The target is a protein known simply as "Cytoplasmic protein".

Target sequence: MDLDPVVTNPDAYRVIFENDRVRVLEYRDQPGHRTQPHQHPDSVMYTLSSFRRKLGVGGREVEVELQAGEARWLDAQEHYGENIGDSPTHTIFVELKEPAPGAAPGAAPAGGQPLGPSA

Starting nanobody, numbered sequentially along the chain: QVQLVETGGGLVQAGGSLRLSCATSGFTISFLRVGWYRQAPGKERELVASIRFDGRTNYADSVKGRFTISRDNAKNTISLEMNSLKPDDTAVYYCNISLFGWVDFDNWGQGTQVTVSS

Predicted structure:
């Protein structure tokens, strides 16, 4: 029922930042690792390693290969993945919280700390 | 077994209308971007329209205002309503799904022929 990556795959995903607009996840695995099915909201993925993966979605599988340093938009989607390469997967996901306003004006959150350097 | 089956093509006069349907089986399209593509003889396959799980749509400039994509997740179907058809719309039409919005699956169906006579 709960398809949150940090619930379904706690050994691979961890939260490294969160506010009322975004949640940033760090994902790490080793060759051969296969995730449980999970769902991301609309997000930006940034690769920190080069990897080759098999992705399962909608009952179909596809292989993808990405290089370190790539940024990709991800439509909100349920999927599972398997590291089929010979190197670790290391990626960052910036998950967007809905509803997103248009261009972010840099306004401070109500009742909280201002965004950016403040502490 | 995972399948995509396109239907609804045919021969139609310019200015006419057709409704294409894509039946999907062996998988669920509920959280996927799905799209219609077309390929005319001697040309590359091109995206015509896509629709996200949340209903947001995108259309090629050449079909905006004339074509409407829709989806029925409960029936695992995608439709393309085509109005004001032109001879340049003649092509084989295919449906497919897209992982994350940018990885097209390379297991295409047979397609359905649309022929628009002048």
């Amino acid at each position: 029922m709960d398809l949150d990556p940090v619930v379904t795959n706690p050994d691979a995903y961890r939260v490294i930042f969160e506010n009322d607009r975004v949640r940033v996840l760090e994902y790490r695995d080793q060759p051969g690792h296969r995730t449980q099915p999970h769902q991301h909201p609309d997000s930006v993925m940034y690769t920190l390693s080069s990897f080759r993966r098999k992705l399962g979605v909608g009952g179909r599988e596809v292989e993808v290969e990405l290089q370190a340093g790539e940024a990709r938009w991800l439509d909100a989607q349920e999927h599972y993945g398997e590291n089929i390469g010979d190197s670790p997967t290391h990626t960052i996901f910036v998950e967007l919280k809905e509803p997103a306003p248009g261009a972010a004006p840099g306004a401070a959150p109500a009742g909280g700390q201002p965004l950016g350097p403040s502490a | 077994q995972v399948q995509l089956v396109e239907t609804g093509g045919g021969l139609v006069q310019a200015g006419g209308s057709l409704r294409l349907s894509c039946a999907t089986s062996g998988f669920t399209i509920s959280f996927l971007r799905v799209g219609w593509y077309r390929q005319a003889p001697g040309k590359e396959r091109e995206l015509v329209a896509s629709i996200r799980f949340d209903g947001r749509t995108n259309y090629a400039d050449s079909v905006k205002g004339r074509f409407t994509i829709s989806r029925d997740n409960a029936k695992n179907t995608i439709s393309l309503e085509m109005n004001s058809l032109k001879p340049d719309d003649t092509a084989v039409y295919y449906c497919n799904i897209s992982l994350f919005g940018w990885v097209d699956f390379d297991n295409w169906g047979q397609g359905t022929q649309v022929t628009v006579s002048s």

None of these binders has been made or assayed; every structure and every effect on binding is a prediction.

The first mutant changes asparagine 107 to leucine in the binder's CDR3, and the modelled interface is essentially unchanged. A polar amide gives way to a hydrophobic branch, but neither version docks reliably, so there are no contacts to compare. The starting design remains the parent, the best design so far, on which each new mutant is built.

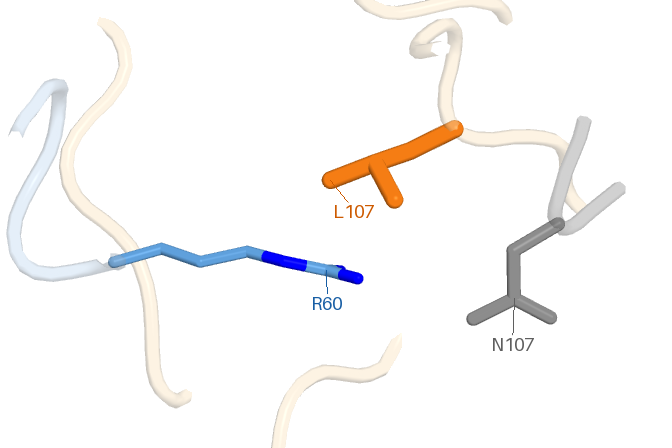
Asparagine 107 to leucine near target Arg60, with the old binder overlaid on the new pose, the old side chain gray, the new one orange and target residues blue. Each close-up shows one of several predicted models, with close polar atoms joined by dashes; some don't hold up in repeat predictions, and the text doesn't count them.

With tryptophan 102 to tyrosine, also in CDR3, the modelled interface deteriorates. Tyrosine has a smaller ring and adds a hydroxyl, but without a trustworthy pose neither difference can be tied to the loss. Trp102 stays.

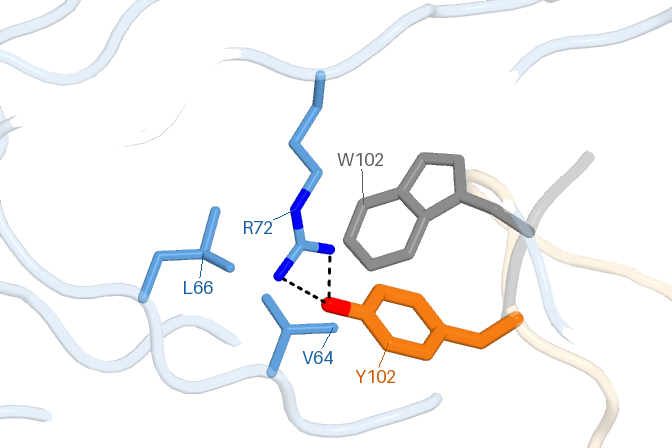
Tryptophan 102 to tyrosine, old binder overlaid on the new pose, with target Val64, Leu66 and Arg72.

Mutating phenylalanine 100 to glutamate in the same loop makes the modelled interface deteriorate. A negative charge replaces an aromatic ring, though the docking is too uncertain to say what it meets. The mutation is dropped.

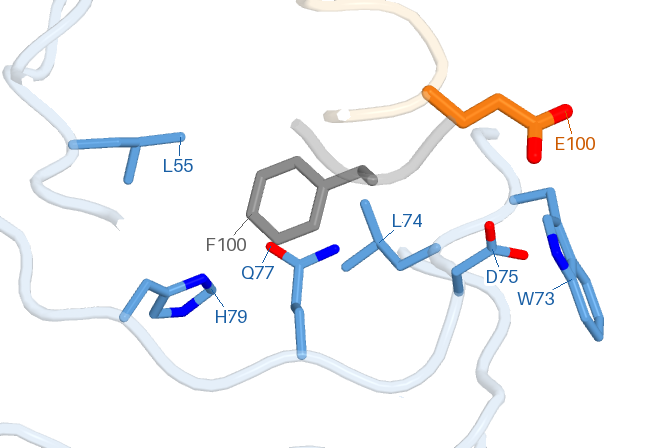
Phenylalanine 100 to glutamate, with target Trp73, Leu74, Asp75 and Gln77.

In CDR2, arginine 52 to histidine gives a modelled interface that deteriorates. Histidine is shorter and mostly uncharged, so reach or charge could matter, but no dependable contacts support either reading. The parent keeps its arginine.

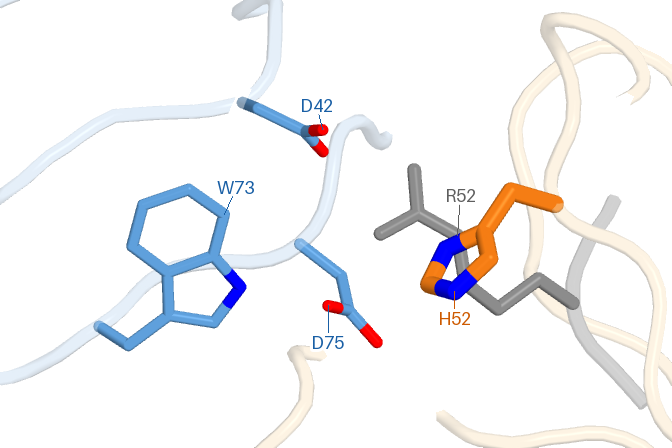
Arginine 52 to histidine, with target Asp42, Trp73 and Asp75.

Phenylalanine 105 to leucine, in CDR3, leaves the modelled interface about where it was. The position stays hydrophobic, the pose stays unresolved, and the mutation is not kept.

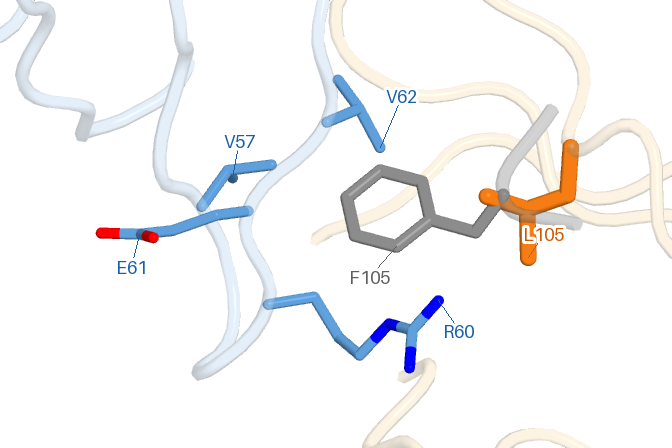
Phenylalanine 105 to leucine, with target Val57, Arg60 and Val62.

The opposite exchange in that loop, leucine 99 to phenylalanine, makes little difference to the modelled interface. The added bulk does not settle the docking, and Leu99 remains.

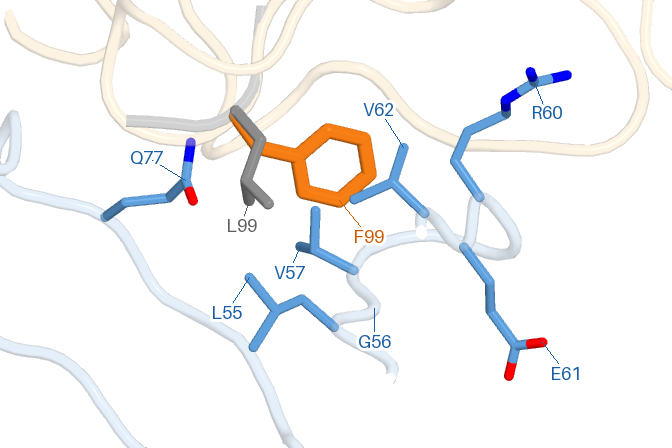
Leucine 99 to phenylalanine, with target Leu55, Val57, Val62 and Gln77.

When CDR1 takes arginine 33 to lysine, the modelled interface deteriorates. The charge survives, so the broader hydrogen-bonding head of arginine may matter, although that is a guess without a reliable pose. The parent stands.

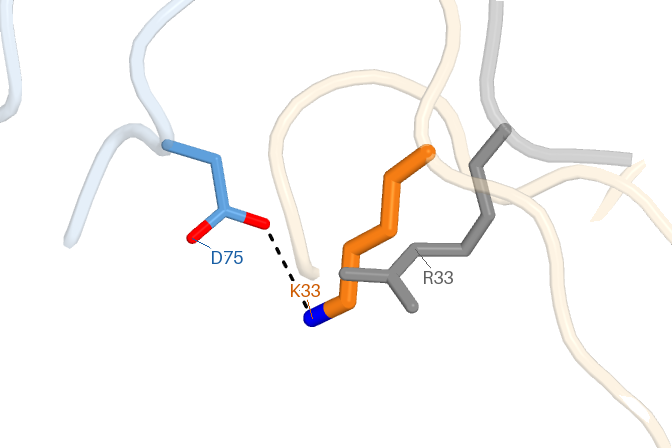
Arginine 33 to lysine, with target Asp75.

Back in CDR3, tryptophan 102 to phenylalanine has no appreciable effect on the modelled interface and is not adopted. Phenylalanine lacks the hydroxyl of the tyrosine tried earlier, but these undecided poses cannot show why the two fare differently.

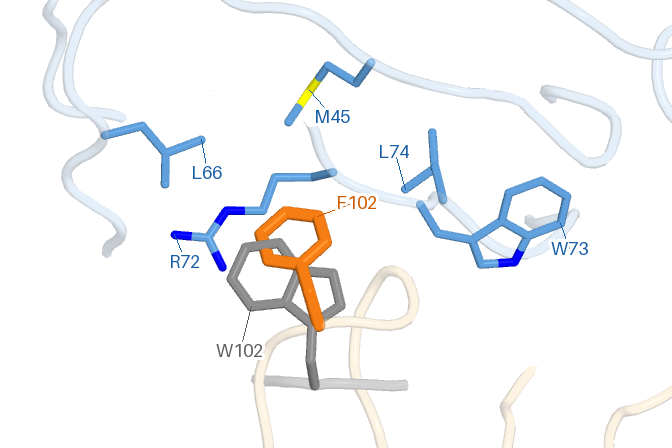
Tryptophan 102 to phenylalanine, with target Met45, Leu66, Arg72 and Leu74.

Next is arginine 33 to tyrosine, and the modelled interface deteriorates. The docking is still ambiguous. Since neither a cation nor an aromatic ring has matched it, arginine itself seems preferred at this CDR1 position, and it stays.

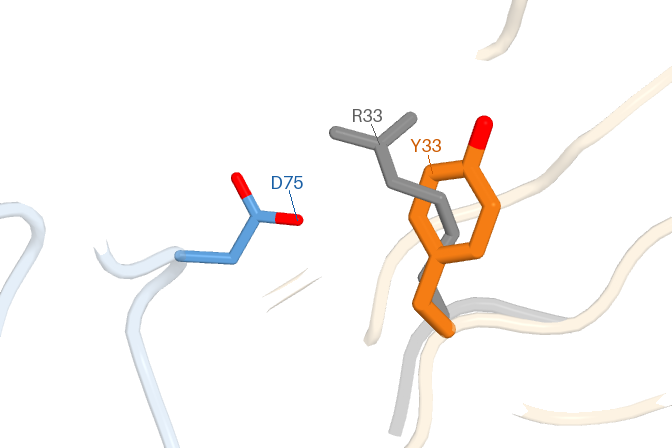
Arginine 33 to tyrosine, old binder overlaid on the new pose, with target Asp75.

With glycine 26 to aspartate in CDR1, the modelled interface improves, and this mutant becomes the parent. There is now a pose whose contacts can be read, yet Asp26 has no persistent contact with the target. The effect is presumably indirect: replacing a flexible glycine may restrict the shapes the loop can take.

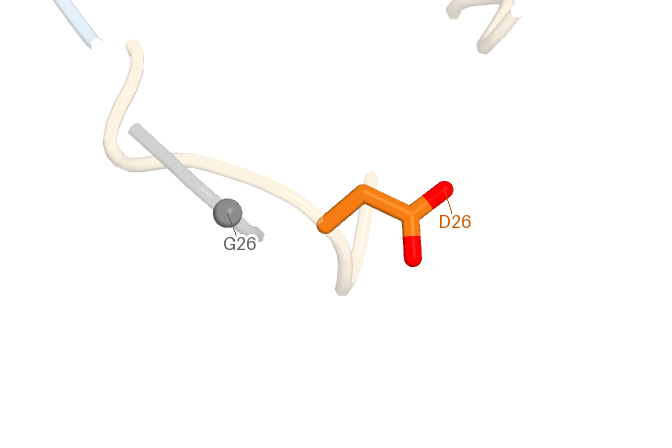
Glycine 26 to aspartate, with no target residue close enough to draw.

On that background, phenylalanine 100 to lysine improves the modelled interface and is carried forward. Phe100 lay against target Leu74, Gln77 and His79, with a main-chain hydrogen bond to Asp75. Lys100 keeps that bond, rests against Trp73 instead, and adds hydrogen bonds from its backbone to Asp75 and Gln77.

The whole pose shifts. Binder Thr28 gains a main-chain hydrogen bond with target Gly58, and binder Phe31 reaches Gly58 and Glu78. Meanwhile binder Arg52 loses its salt bridge to target Asp75, and binder Leu99 leaves Leu55 and Val57. A positive charge near Asp75 would fit the earlier setback with glutamate, but the lysine forms no salt bridge, so the gain may owe more to the reseated loops.

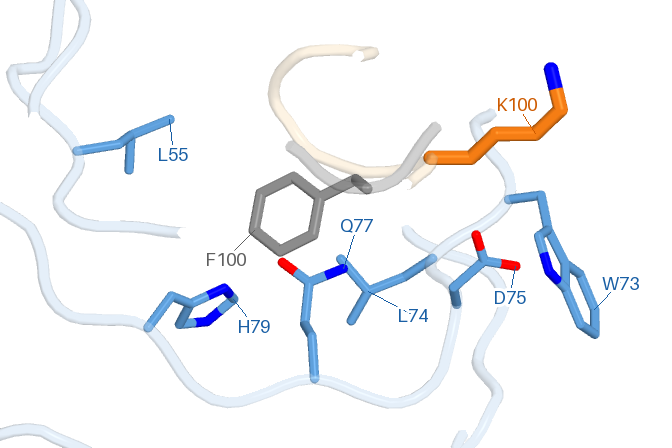
Phenylalanine 100 to lysine, with target Trp73, Leu74, Asp75, Gln77 and His79.

Changing leucine 32 to phenylalanine in CDR1 improves the modelled interface greatly, giving a new parent. Leu32 touched target Gly58, which has no side chain to offer, whereas Phe32 lies against Val57, a better partner for a hydrophobic ring. Elsewhere in the binder, Thr28 closes onto Gly58, Leu99 recovers Val57, and Val103 reaches Val64. The ring probably helps seat both CDR1 and CDR3 on the target's valine-rich strands.

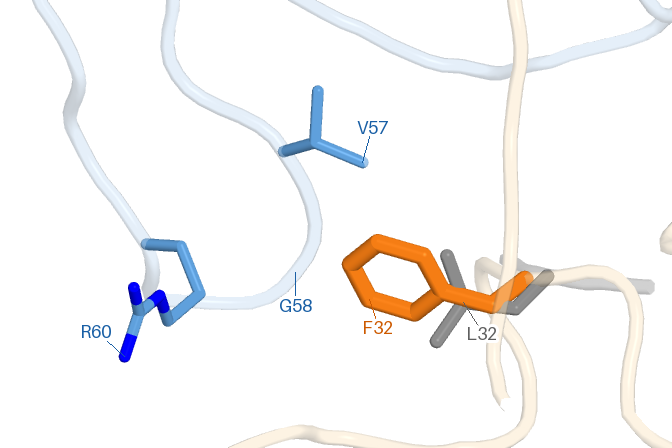
Leucine 32 to phenylalanine, with target Val57, Gly58 and Arg60.

Next door, phenylalanine 31 to leucine makes the modelled interface deteriorate sharply. Phe31 spans target Gly58 and Glu78, while Leu31 holds only Gly58. The lost Glu78 contact is the visible difference, though it need not be the cause of so large a drop. The mutation is discarded.

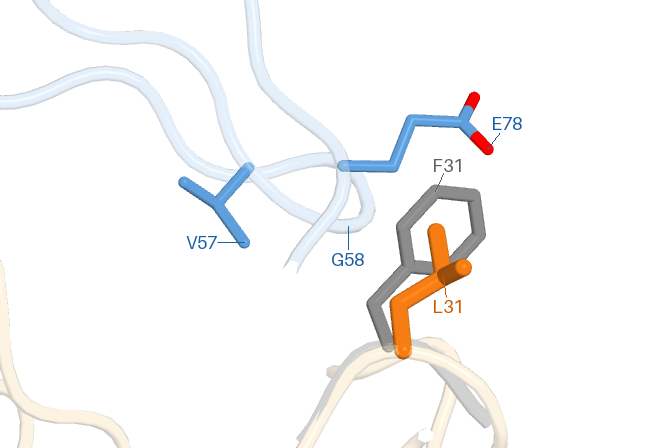
Phenylalanine 31 to leucine, with target Val57, Gly58 and Glu78.

The modelled interface holds steady when CDR1 takes phenylalanine 27 to methionine. Both side chains lean on target Arg60, which suggests that a flexible nonpolar chain serves here about as well as a ring. Binder Arg56 picks up a salt bridge with target Asp42, without a net benefit, and Phe27 is retained.

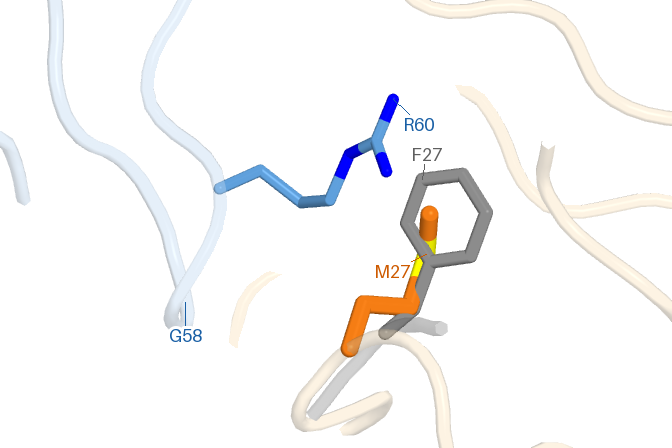
Phenylalanine 27 to methionine, with target Gly58 and Arg60.

Tryptophan 102 to phenylalanine is tried again on the present parent, and the modelled interface deteriorates. Trp102 fills a largely hydrophobic pocket formed by target Met45, Phe51, Arg53, Leu55, Thr89, Thr91 and Phe93. The smaller ring loses Arg53 and both threonines, and neighbouring binder Val103 slips off Leu55. In exchange, Phe102 touches Leu66 and its backbone hydrogen-bonds to Arg72, while binder Lys100 and Arg56 meet target Asp75 and Pro101, respectively.

These additions do not compensate, probably because phenylalanine underfills the pocket, and Trp102 stays. The same mutation was neutral in the starting design, perhaps because pocket fit counts for little until the binder is well seated.

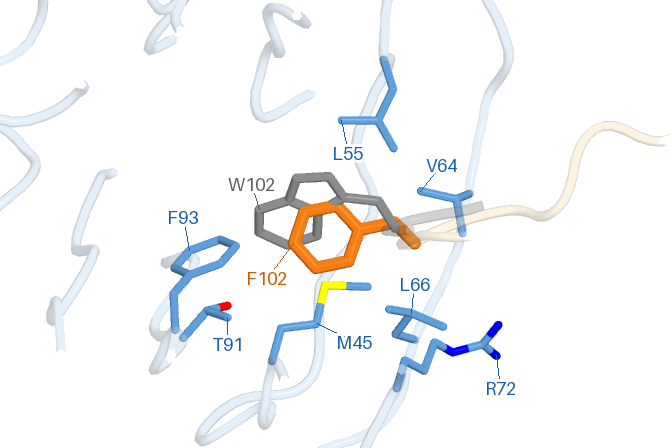
Tryptophan 102 to phenylalanine, with target Met45, Leu55, Leu66, Arg72, Thr91 and Phe93.

Threonine 28 to glutamine, in CDR1, scarcely alters the modelled interface and is not kept. Gln28 preserves the packing and main-chain hydrogen bond with target Gly58, but loses the bond the threonine hydroxyl made to that glycine's backbone. The main-chain pairing appears to be the part that counts.

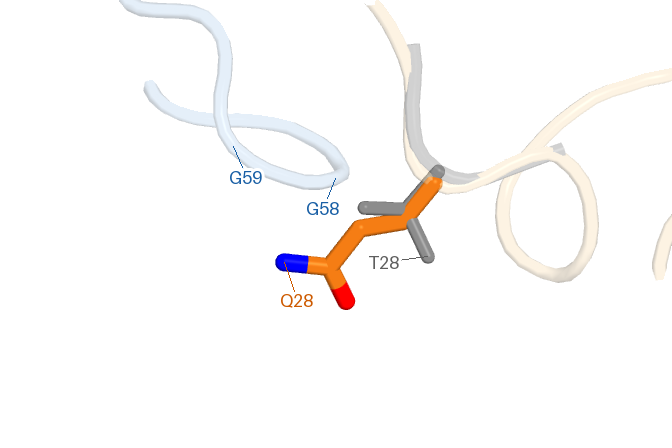
Threonine 28 to glutamine, with target Gly58 and Gly59.

With phenylalanine 31 to alanine, the modelled interface is much the same as the parent's, so Phe31 stays. Ala31 gives up target Glu78 and only grazes Val57 and Gly58. Binder Phe32 extends onto Gly58, and binder Leu99 trades Val57 for Asp75. The ring and its Glu78 contact are thus dispensable, and cannot alone account for the leucine result. Perhaps alanine lets its neighbours adjust where branched leucine obstructs them, but the contacts do not establish this.

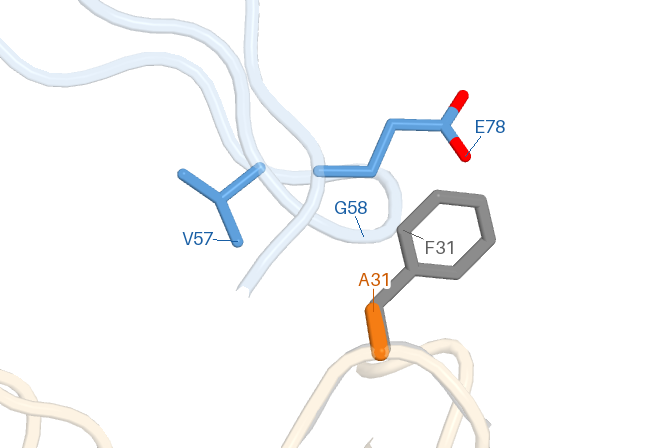
Phenylalanine 31 to alanine, with target Val57, Gly58 and Glu78.

The best design overall combines glycine 26 to aspartate, phenylalanine 100 to lysine and leucine 32 to phenylalanine. Its modelled interface improves greatly on the start, and its pose is predicted with confidence.

Final sequence: QVQLVETGGGLVQAGGSLRLSCATSDFTISFFRVGWYRQAPGKERELVASIRFDGRTNYADSVKGRFTISRDNAKNTISLEMNSLKPDDTAVYYCNISLKGWVDFDNWGQGTQVTVSS

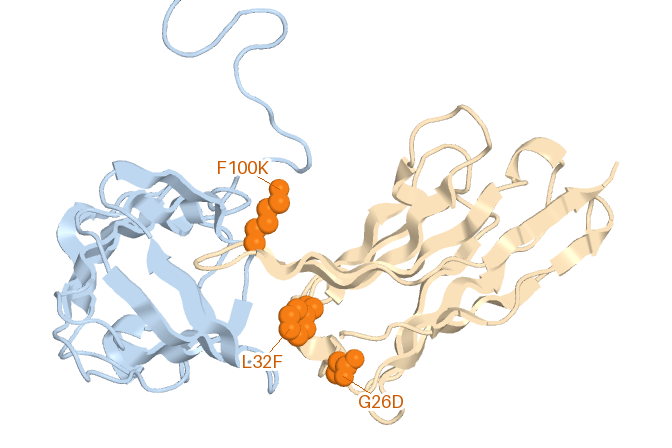
The final complex, with the target pale blue, the binder pale orange and the side chains that differ from the start as orange spheres.

For this target, the predictions favor a large aromatic anchor, binder Trp102, in the pocket around target Met45, Phe51, Leu55 and Phe93. They also favor hydrophobic cover for target Val57, Val62 and Val64, supplied by binder Phe32, Leu99, Val103 and Phe105. The clearest gain there comes from phenylalanine over leucine at 32. Backbone hydrogen bonds locate the loops, from binder Thr28 to target Gly58 and from binder Lys100 and Gly101 to the stretch between target Arg72 and Gln77. Lysine is the preferred side chain at binder position 100, and aspartate at 26 helps without a steady contact.

Around this core the model pairs complementary charges: binder Arg33 with target Asp75, Arg52 with Asp42, and Asp104 with Arg72. Binder Phe53, which is never varied, lies against target Gln39 and Ala76 to Glu78. Binder positions 27 and 28 tolerate methionine and glutamine, respectively, and 31 accepts phenylalanine or alanine. The predictions argue against leucine at 31 and a smaller ring at 102. Less firmly, because those mutants have no reliable pose, they also disfavor glutamate at 100 and replacing Arg33 or Arg52.